The target was ferrous iron transport protein A from Rhodobacterales.

Target sequence: MMNARQMPLAFAPEEARLAVTGLAGCKEMQKRLSEMGLHVGGEVKVIRGCVTGPLLLAVGKSRLALGQEMSRKIFVTPLQDR

Starting antibody Fv, with heavy and light chains each numbered sequentially: VH: QVQLVQSGAEVKKPGASVKVSCKGSGYIFEWFSTHWVRQAPGQRLEWIGEIHPLVGYIRYNQKFKGRVTLTVDISASTAYMELSSLRSEDTAVYYCARLNYLNSALDIWGQGTLVTVSS VL: DVVMTQSPLSLPVTPGEPASISCRSSQSLLDDYGDNILNWYLQKPGQSPQLLIYGASNRFSGVPDRFSGSGSGTDFTLKISRVEAEDVGVYYCMQFFTKEYTFGQGTKVEIK

Co-folded model of the target and the binder:
């Protein structure tokens, strides 16, 4: 039952606090995402969703710009704030 | 094929409530906010509110002063809008629409549900 | 409250001729990242609205290239290079910048 509901990061609304639940793609892609600070179980937040440019993501103190292809390969679930 | 199918037309008396359903198919329902928009006869489109099934946040147009309640049933891929204390000026076609965050736009719309409020 | 103002409100056109619709917002719709959060919709007679243009200038999938959007900040334009009979209906601009979404009054395009 690893079926907590999740979504691709690409579809997450702005300002939602999220936990990374999965990284899709080949092993090399997953390593690249890990080097950028994206790990399963890590907390992230969408600062700016896609419109014509990249999705802007907060990961700890860092900000990452992710294209639509990459943002579809990162899966997230909401973290419950009060 | 991606679509939103709404419940049928309703006739109500002033003071009653109405609940309109909106079933999504052809996409993963909980990944997208569902928005509600209405159009009174001969009037412009008016935004009512939104609900994101997975994240769970809900926002309402303040004009409706707590008369509207948005809910979802993820297992049924269905969103609901309930409007209470109906008035004759609530007579309108009510639409649901999916927000696609990739383009920040309501890209798929339901067929609309006519709600008529008359004494 | 962002007020969206369209002109003209009625636009009779001859088939094959161009059409132009203006939309003005009461405040800038340009975000900090250079995107204008402004969409255009067409509501054909008896139908629900359909998305034409998002982000002021991007055609939605399946929209013919005779439709184009332009503008920035507070002033936006939708152009139809050659109007066809299927283009009749009411055109709306919509802002999504303030998260209290507002629509223009609509511009009714009809064949004269």

All structures and binding effects described here were computed, and none was measured.

## Mutant 1

The heavy chain was changed by three mutations: tryptophan 31 to proline, tyrosine 101 to histidine and leucine 102 to threonine. What followed was a large impairment of predicted binding. In the starting parent, all three residues touched target Phe11, and Trp31 in CDR-H1 also hydrogen-bonded to the backbone of target Gln6. The mutant could not be placed reliably, so its contacts were unknown and no single mutation could be blamed.

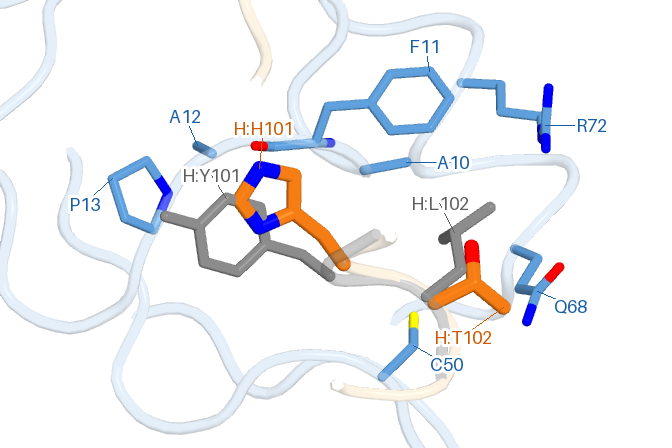
Heavy tyrosine 101 to histidine and leucine 102 to threonine, overlaid on the parent's pose near target Phe11, Pro13 and Gln68, with old side chains gray, new ones orange and target residues blue. These views use one predicted model apiece and draw its polar contacts as dashes; only those that persist from model to model count as bonds in the text.

## Mutant 2

With heavy glutamate 30 to serine and phenylalanine 32 to valine, the modelled hold on the target was far looser than the parent's. In CDR-H1, Glu30 had formed a salt bridge with target Arg5, and Phe32 had rested against target Phe11. No dependable pose emerged, though removing a charge pair and an aromatic contact together offered a plausible explanation.

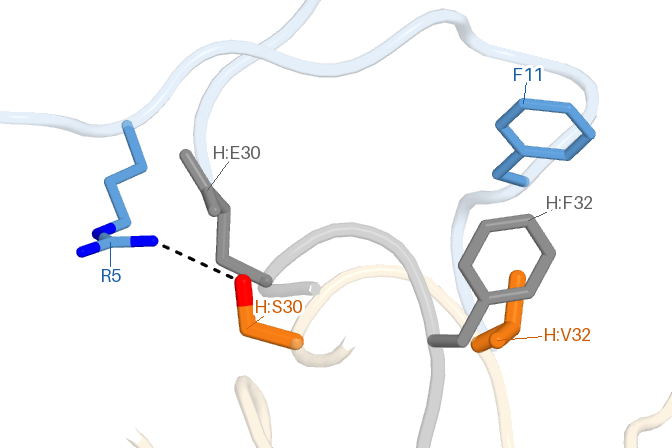
Heavy glutamate 30 to serine and phenylalanine 32 to valine, with target Arg5 and Phe11.

## Mutant 3

With heavy tyrosine 101 to leucine and light aspartate 35 to tyrosine in place, the binder was predicted to bind better. Heavy Leu101 kept target Phe11 but lost Pro13. Light Tyr35 lay against target Thr52, giving up the aspartate's hydrogen bond there and its salt bridge to target Arg48. Light Tyr33 shifted from target Leu56 to Pro54. These changes, mostly losses, did not explain the gain. Both mutations were carried forward.

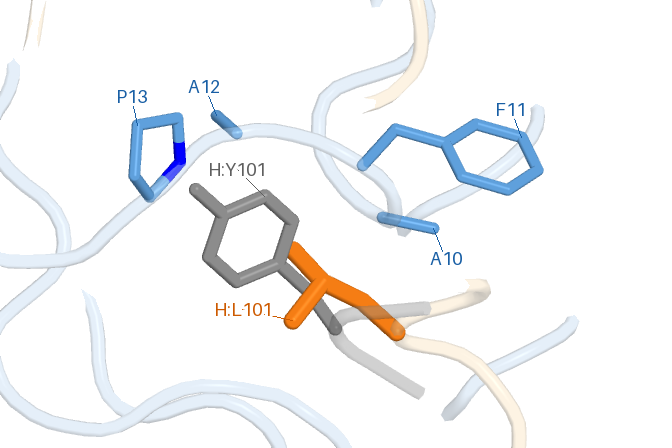
Heavy tyrosine 101 to leucine, with target Phe11 and Pro13.

## Mutant 4

The mutation was heavy leucine 101 to arginine. Predicted verdict: an improved binder. In CDR-H3, leucine had touched only target Phe11, whereas arginine also reached Pro13, and heavy Trp31 gained target Phe75. No salt bridge appeared, so arginine's length may have mattered more than its charge. This mutant became the parent.

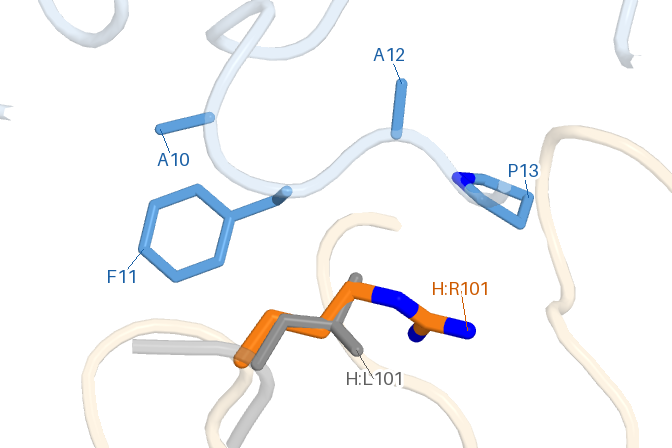
Heavy leucine 101 to arginine, with target Phe11 and Pro13.

## Mutant 5

The binder received heavy leucine 102 to tryptophan and light tyrosine 33 to lysine. Predicted binding suffered greatly. Heavy Trp102 gained target Ala10 but lost leucine's contact with Phe11 and its backbone hydrogen bond to Gln68. Light Lys33 lost target Gly53 and Pro54 and set a positive charge beside target Arg48. Poorer fit, repulsion or both could have been responsible.

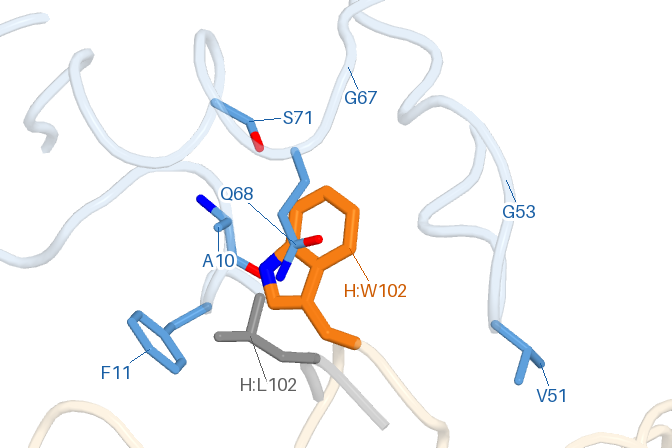
Heavy leucine 102 to tryptophan, with target Ala10, Phe11 and Gln68.

## Mutant 6

Judged against the parent, the mutant with heavy leucine 102 to tyrosine and light lysine 99 to histidine had a much looser predicted hold. Heavy Tyr102 added target Ala10 and a hydrogen bond to Arg72, but lost the backbone hydrogen bond to target Gln68, as tryptophan had. Light position 99 made no lasting contact in either form, so suspicion fell on the bulkier Tyr102, although it was not tested alone.

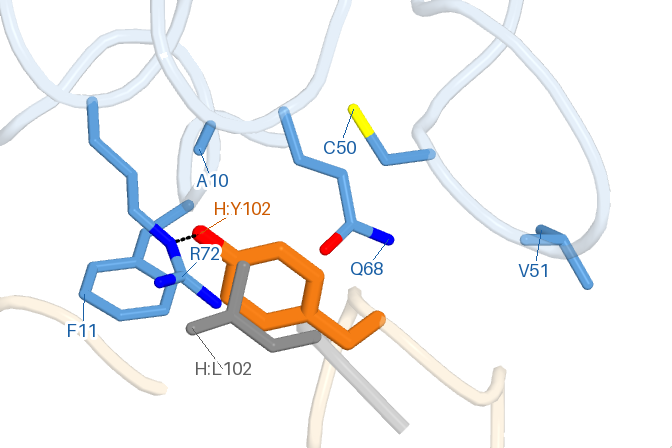
Heavy leucine 102 to tyrosine, with target Ala10, Phe11, Gln68 and Arg72.

## Mutant 7

With heavy histidine 52 to methionine and light tyrosine 33 to leucine, the binder was expected to bind far worse. In CDR-H2, methionine preserved the contacts with target Met7 and Pro13 but could not replace histidine's hydrogen bond to the Phe11 backbone. Light Leu33 stayed against target Arg48 and exchanged Gly53 and Pro54 for Leu56. The effects of the two mutations could not be separated.

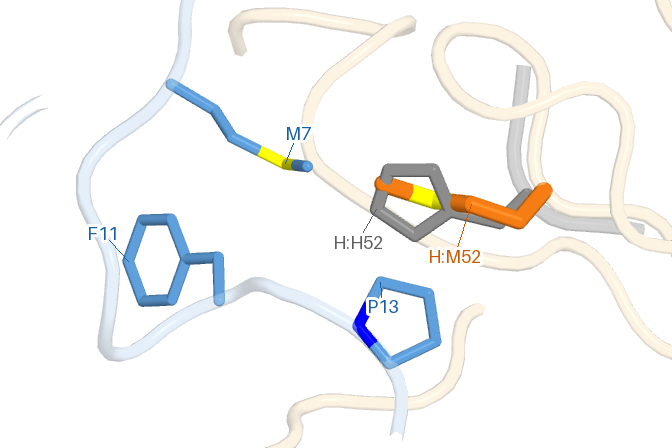
Heavy histidine 52 to methionine, with target Met7, Phe11 and Pro13.

## Mutant 8

This mutant carried heavy phenylalanine 32 to tyrosine. Computed verdict: a roughly equivalent binder. Either ring leaned on target Phe11, and the added hydroxyl found no partner on the target, suggesting that the ring was the useful part. The parent kept phenylalanine.

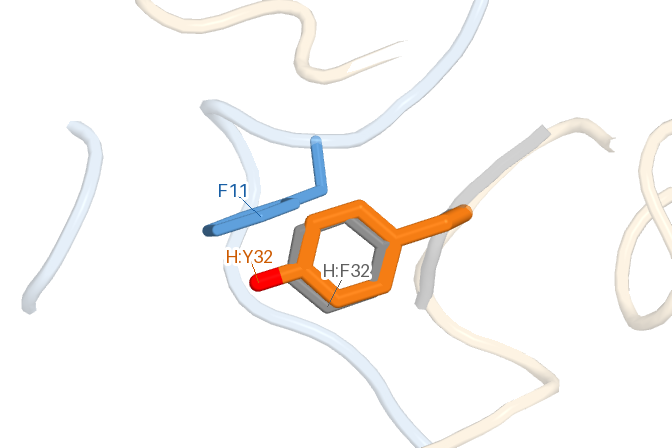
Heavy phenylalanine 32 to tyrosine, with target Phe11.

## Mutant 9

The changes were heavy glutamate 30 to glutamine, heavy arginine 101 to tryptophan and light tyrosine 33 to glutamate. A steep fall in predicted binding followed. In the parent, heavy Glu30 paired with target Arg5, heavy Arg101 spanned target Phe11 and Pro13, and light Tyr33 covered target Arg48, Gly53 and Pro54. The mutant's pose was too uncertain to show what became of these contacts.

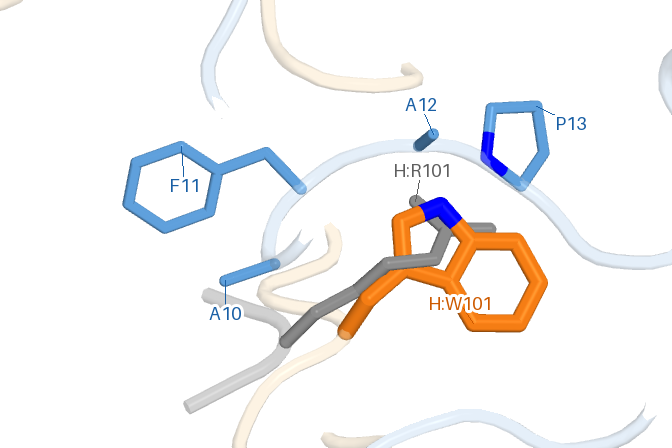
Heavy arginine 101 to tryptophan, with target Phe11 and Pro13.

## Mutant 10

Heavy leucine 102 to arginine with serine 104 to asparagine gave a looser modelled hold than the parent's. Heavy Arg102 still touched target Phe11 and hydrogen-bonded to Gln68, but its charge sat near target Arg72, a likely source of repulsion that leucine avoided. Heavy position 104 met target Val51 both before and after.

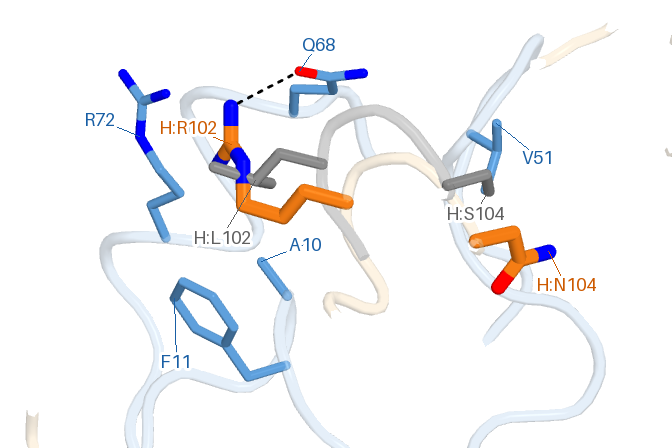
Heavy leucine 102 to arginine and serine 104 to asparagine, with target Phe11, Val51, Gln68 and Arg72.

## Mutant 11

With light tyrosine 35 to aspartate, isoleucine 37 to tyrosine and glycine 55 to alanine in place, the binder was predicted to bind better. Light Tyr35 had simply rested on target Val51 and Thr52. The restored aspartate added a salt bridge to target Arg48 and hydrogen bonds to the Thr52 side chain and the Thr52 and Gly53 backbone. Light Tyr37 settled against target Val51, which isoleucine had only grazed, while light Ala55 brushed Val51 and Thr52.

Nearby, light Phe96 reached target Val51 and heavy Ser104 hydrogen-bonded to the backbone of target Cys50. Fuller engagement of this loop probably helped, though no one mutation could take the credit. All three passed into the new parent.

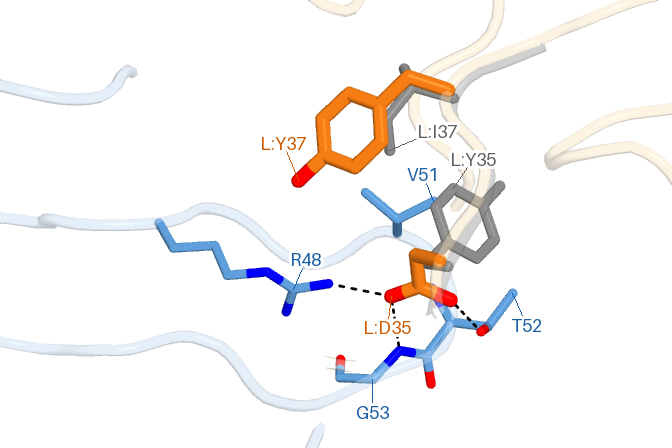
Light tyrosine 35 to aspartate and isoleucine 37 to tyrosine, with the old binder overlaid on the new pose near target Arg48, Val51, Thr52 and Gly53.

## Mutant 12

The mutation was heavy phenylalanine 32 to glycine. Predicted verdict: an impaired binder. Without a side chain, the position lost target Phe11, and heavy Glu30 no longer nestled against target Arg5. Since tyrosine had been tolerated, the result supported keeping an aromatic ring here, although glycine may also have loosened CDR-H1.

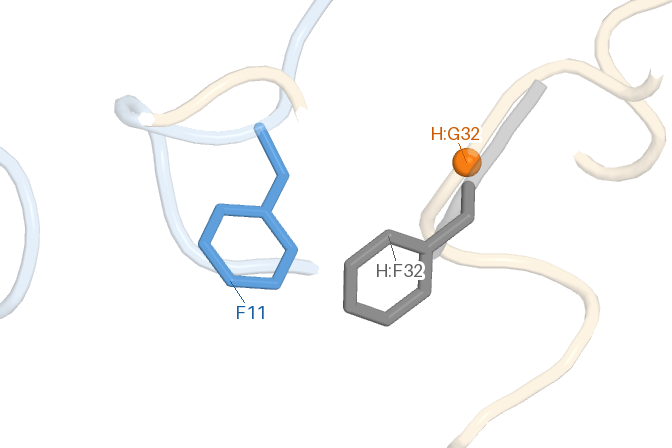
Heavy phenylalanine 32 to glycine, with target Phe11.

## Mutant 13

The binder was changed by heavy valine 55 to phenylalanine, and modelled binding was severely impaired. In CDR-H2, valine had touched target Pro13 and Ala16, and the ring added Met7, Leu18 and Pro78. However, heavy His52 lost target Pro13, heavy Ile74 lost target Arg5, and light Asp35 lost its hydrogen bond to the target Thr52 backbone. The extra bulk seemed to gain local contact by displacing the wider interface.

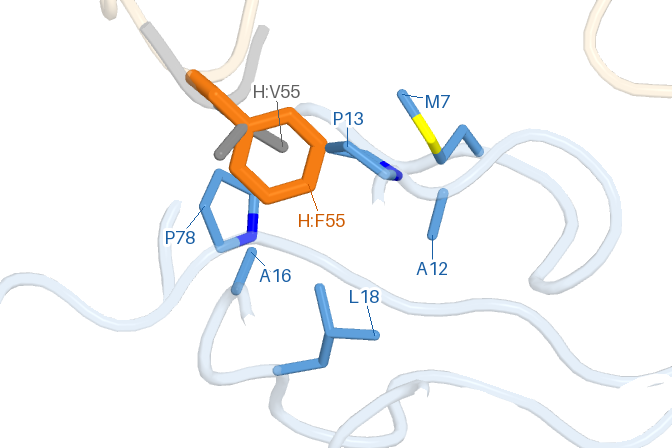
Heavy valine 55 to phenylalanine, with target Met7, Pro13, Ala16, Leu18 and Pro78.

## Mutant 14

Against the parent, heavy valine 55 to phenylalanine with tyrosine 57 to threonine left the predicted hold looser. Heavy Phe55 again spread across the target, while Thr57 lost tyrosine's contact with target Pro13. Heavy Arg101 gained a salt bridge to target Glu14, but heavy Leu102 fitted less closely against target Gln68. The penalty was milder than with Phe55 alone, perhaps because a smaller neighbour left more room.

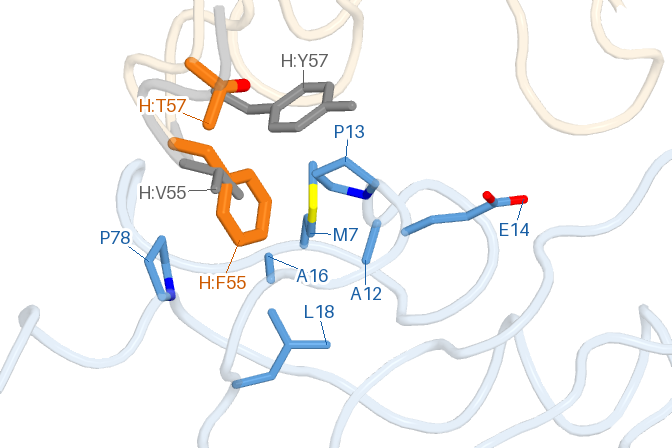
Heavy valine 55 to phenylalanine and tyrosine 57 to threonine, with target Pro13, Glu14 and Ala16.

## Mutant 15

With heavy valine 55 to leucine, heavy tyrosine 57 to threonine and light tyrosine 33 to phenylalanine, the binder was expected to bind worse. Heavy Leu55 added target Met7 and Pro78, heavy Thr57 left target Pro13, and light Phe33 lacked tyrosine's contact with target Pro54. Heavy Ile74, in the framework, also lost target Arg5. Crowding at heavy position 55 again fitted the result, without being isolated.

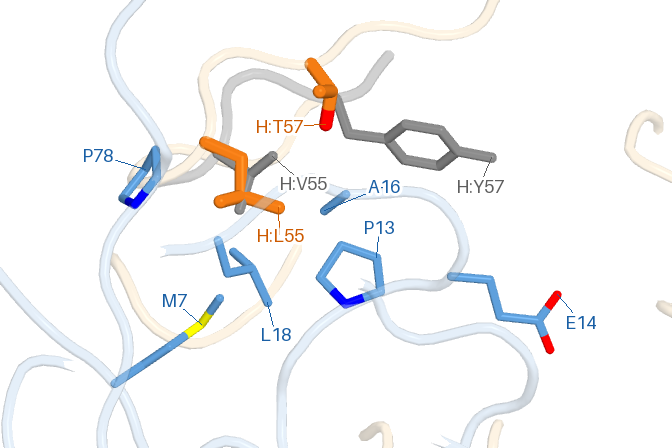
Heavy valine 55 to leucine and tyrosine 57 to threonine, with target Met7, Pro13, Ala16 and Pro78.

## Mutant 16

This mutant carried light aspartate 35 to asparagine. Computed verdict: about equal to the parent. The neutral amide retained target Val51 and a hydrogen bond to Thr52, but lost the Arg48 salt bridge and the bonds to the target backbone. The charge appeared dispensable, possibly because light Asp31 also paired with Arg48. The parent was retained.

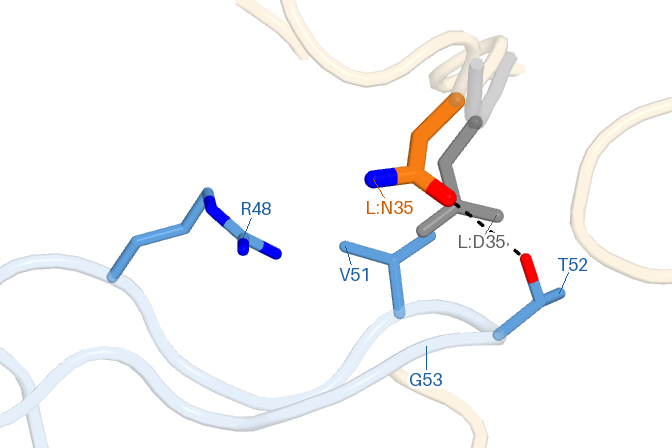
Light aspartate 35 to asparagine, with target Arg48, Val51, Thr52 and Gly53.

## Mutant 17

The binder received heavy tyrosine 57 to threonine, light tyrosine 37 to tryptophan and light phenylalanine 96 to tyrosine. Essentially no net effect on binding was predicted. Heavy Thr57 only skimmed target Pro13 and light Tyr96 lost target Val51, while light Trp37 kept Val51 and added target Arg48. Gains and losses may have cancelled, and none of the mutations was kept.

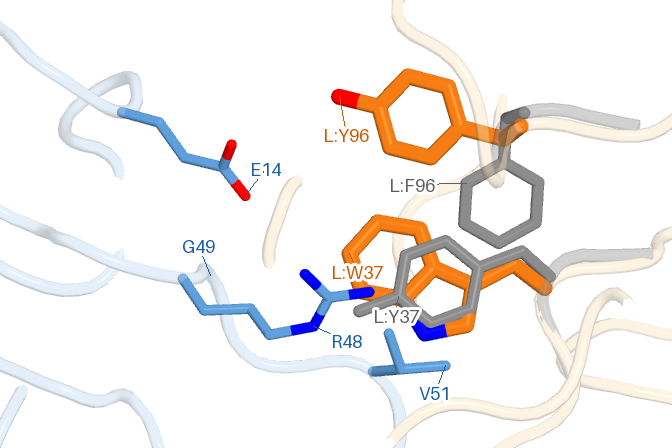
Light tyrosine 37 to tryptophan and phenylalanine 96 to tyrosine, with target Arg48 and Val51.

## Mutant 18

With light tyrosine 33 to phenylalanine, the modelled hold was neither appreciably firmer nor looser than the parent's. Both rings lay against target Arg48, Pro54 and Leu56, so the hydroxyl at this CDR-L1 position seemed to contribute little. The parent stayed unchanged.

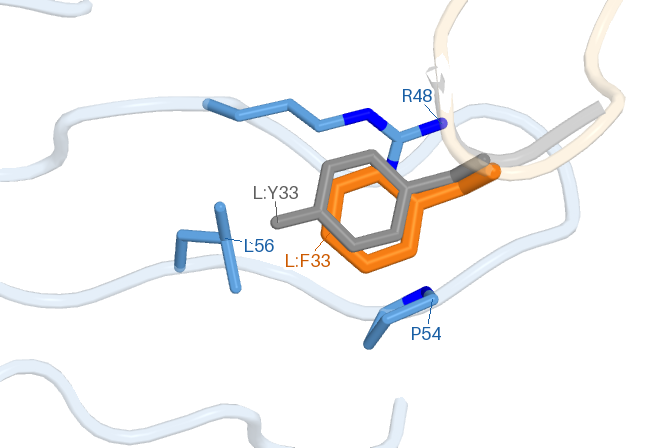
Light tyrosine 33 to phenylalanine, with target Arg48, Pro54 and Leu56.

## What the predictions favored

Mutant 11 was the best design, with a confidently modelled interface and far better predicted binding than the start. Its net mutations were heavy tyrosine 101 to arginine, light isoleucine 37 to tyrosine and light glycine 55 to alanine.

Final sequence: VH: QVQLVQSGAEVKKPGASVKVSCKGSGYIFEWFSTHWVRQAPGQRLEWIGEIHPLVGYIRYNQKFKGRVTLTVDISASTAYMELSSLRSEDTAVYYCARLNRLNSALDIWGQGTLVTVSS VL: DVVMTQSPLSLPVTPGEPASISCRSSQSLLDDYGDNYLNWYLQKPGQSPQLLIYAASNRFSGVPDRFSGSGSGTDFTLKISRVEAEDVGVYYCMQFFTKEYTFGQGTKVEIK

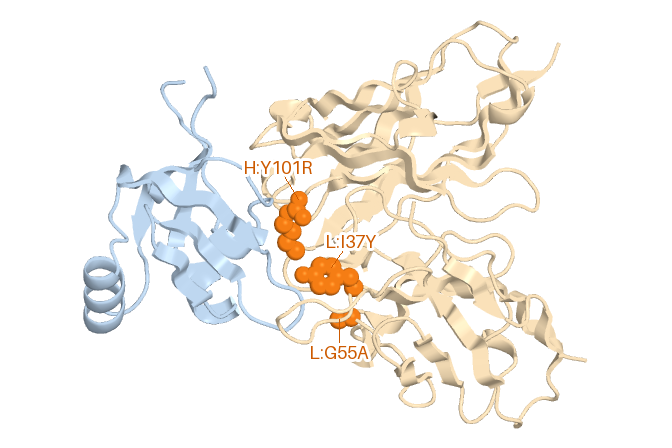
The whole final complex, with the target pale blue, the binder pale orange and side chains that differ from the start as orange spheres.

Around target Phe11 and Pro13, the predictions favored an aromatic ring at heavy 32, a compact valine at heavy 55 and arginine over leucine at heavy 101. They also favored keeping heavy Glu30 beside target Arg5, along with heavy Trp31, His52 and Leu102, which each combined close contact with a hydrogen bond. Those four were only ever changed alongside other residues.

Along target Arg48 to Leu56, the preferred light chain offered aromatic rings at 33 and 37 and a small hydrogen-bonding residue, aspartate or asparagine, at 35. The predictions argued against extra bulk at heavy 55 or 102, against removing the ring at heavy 32, and, more tentatively, against positive charges beside target Arg48 or Arg72.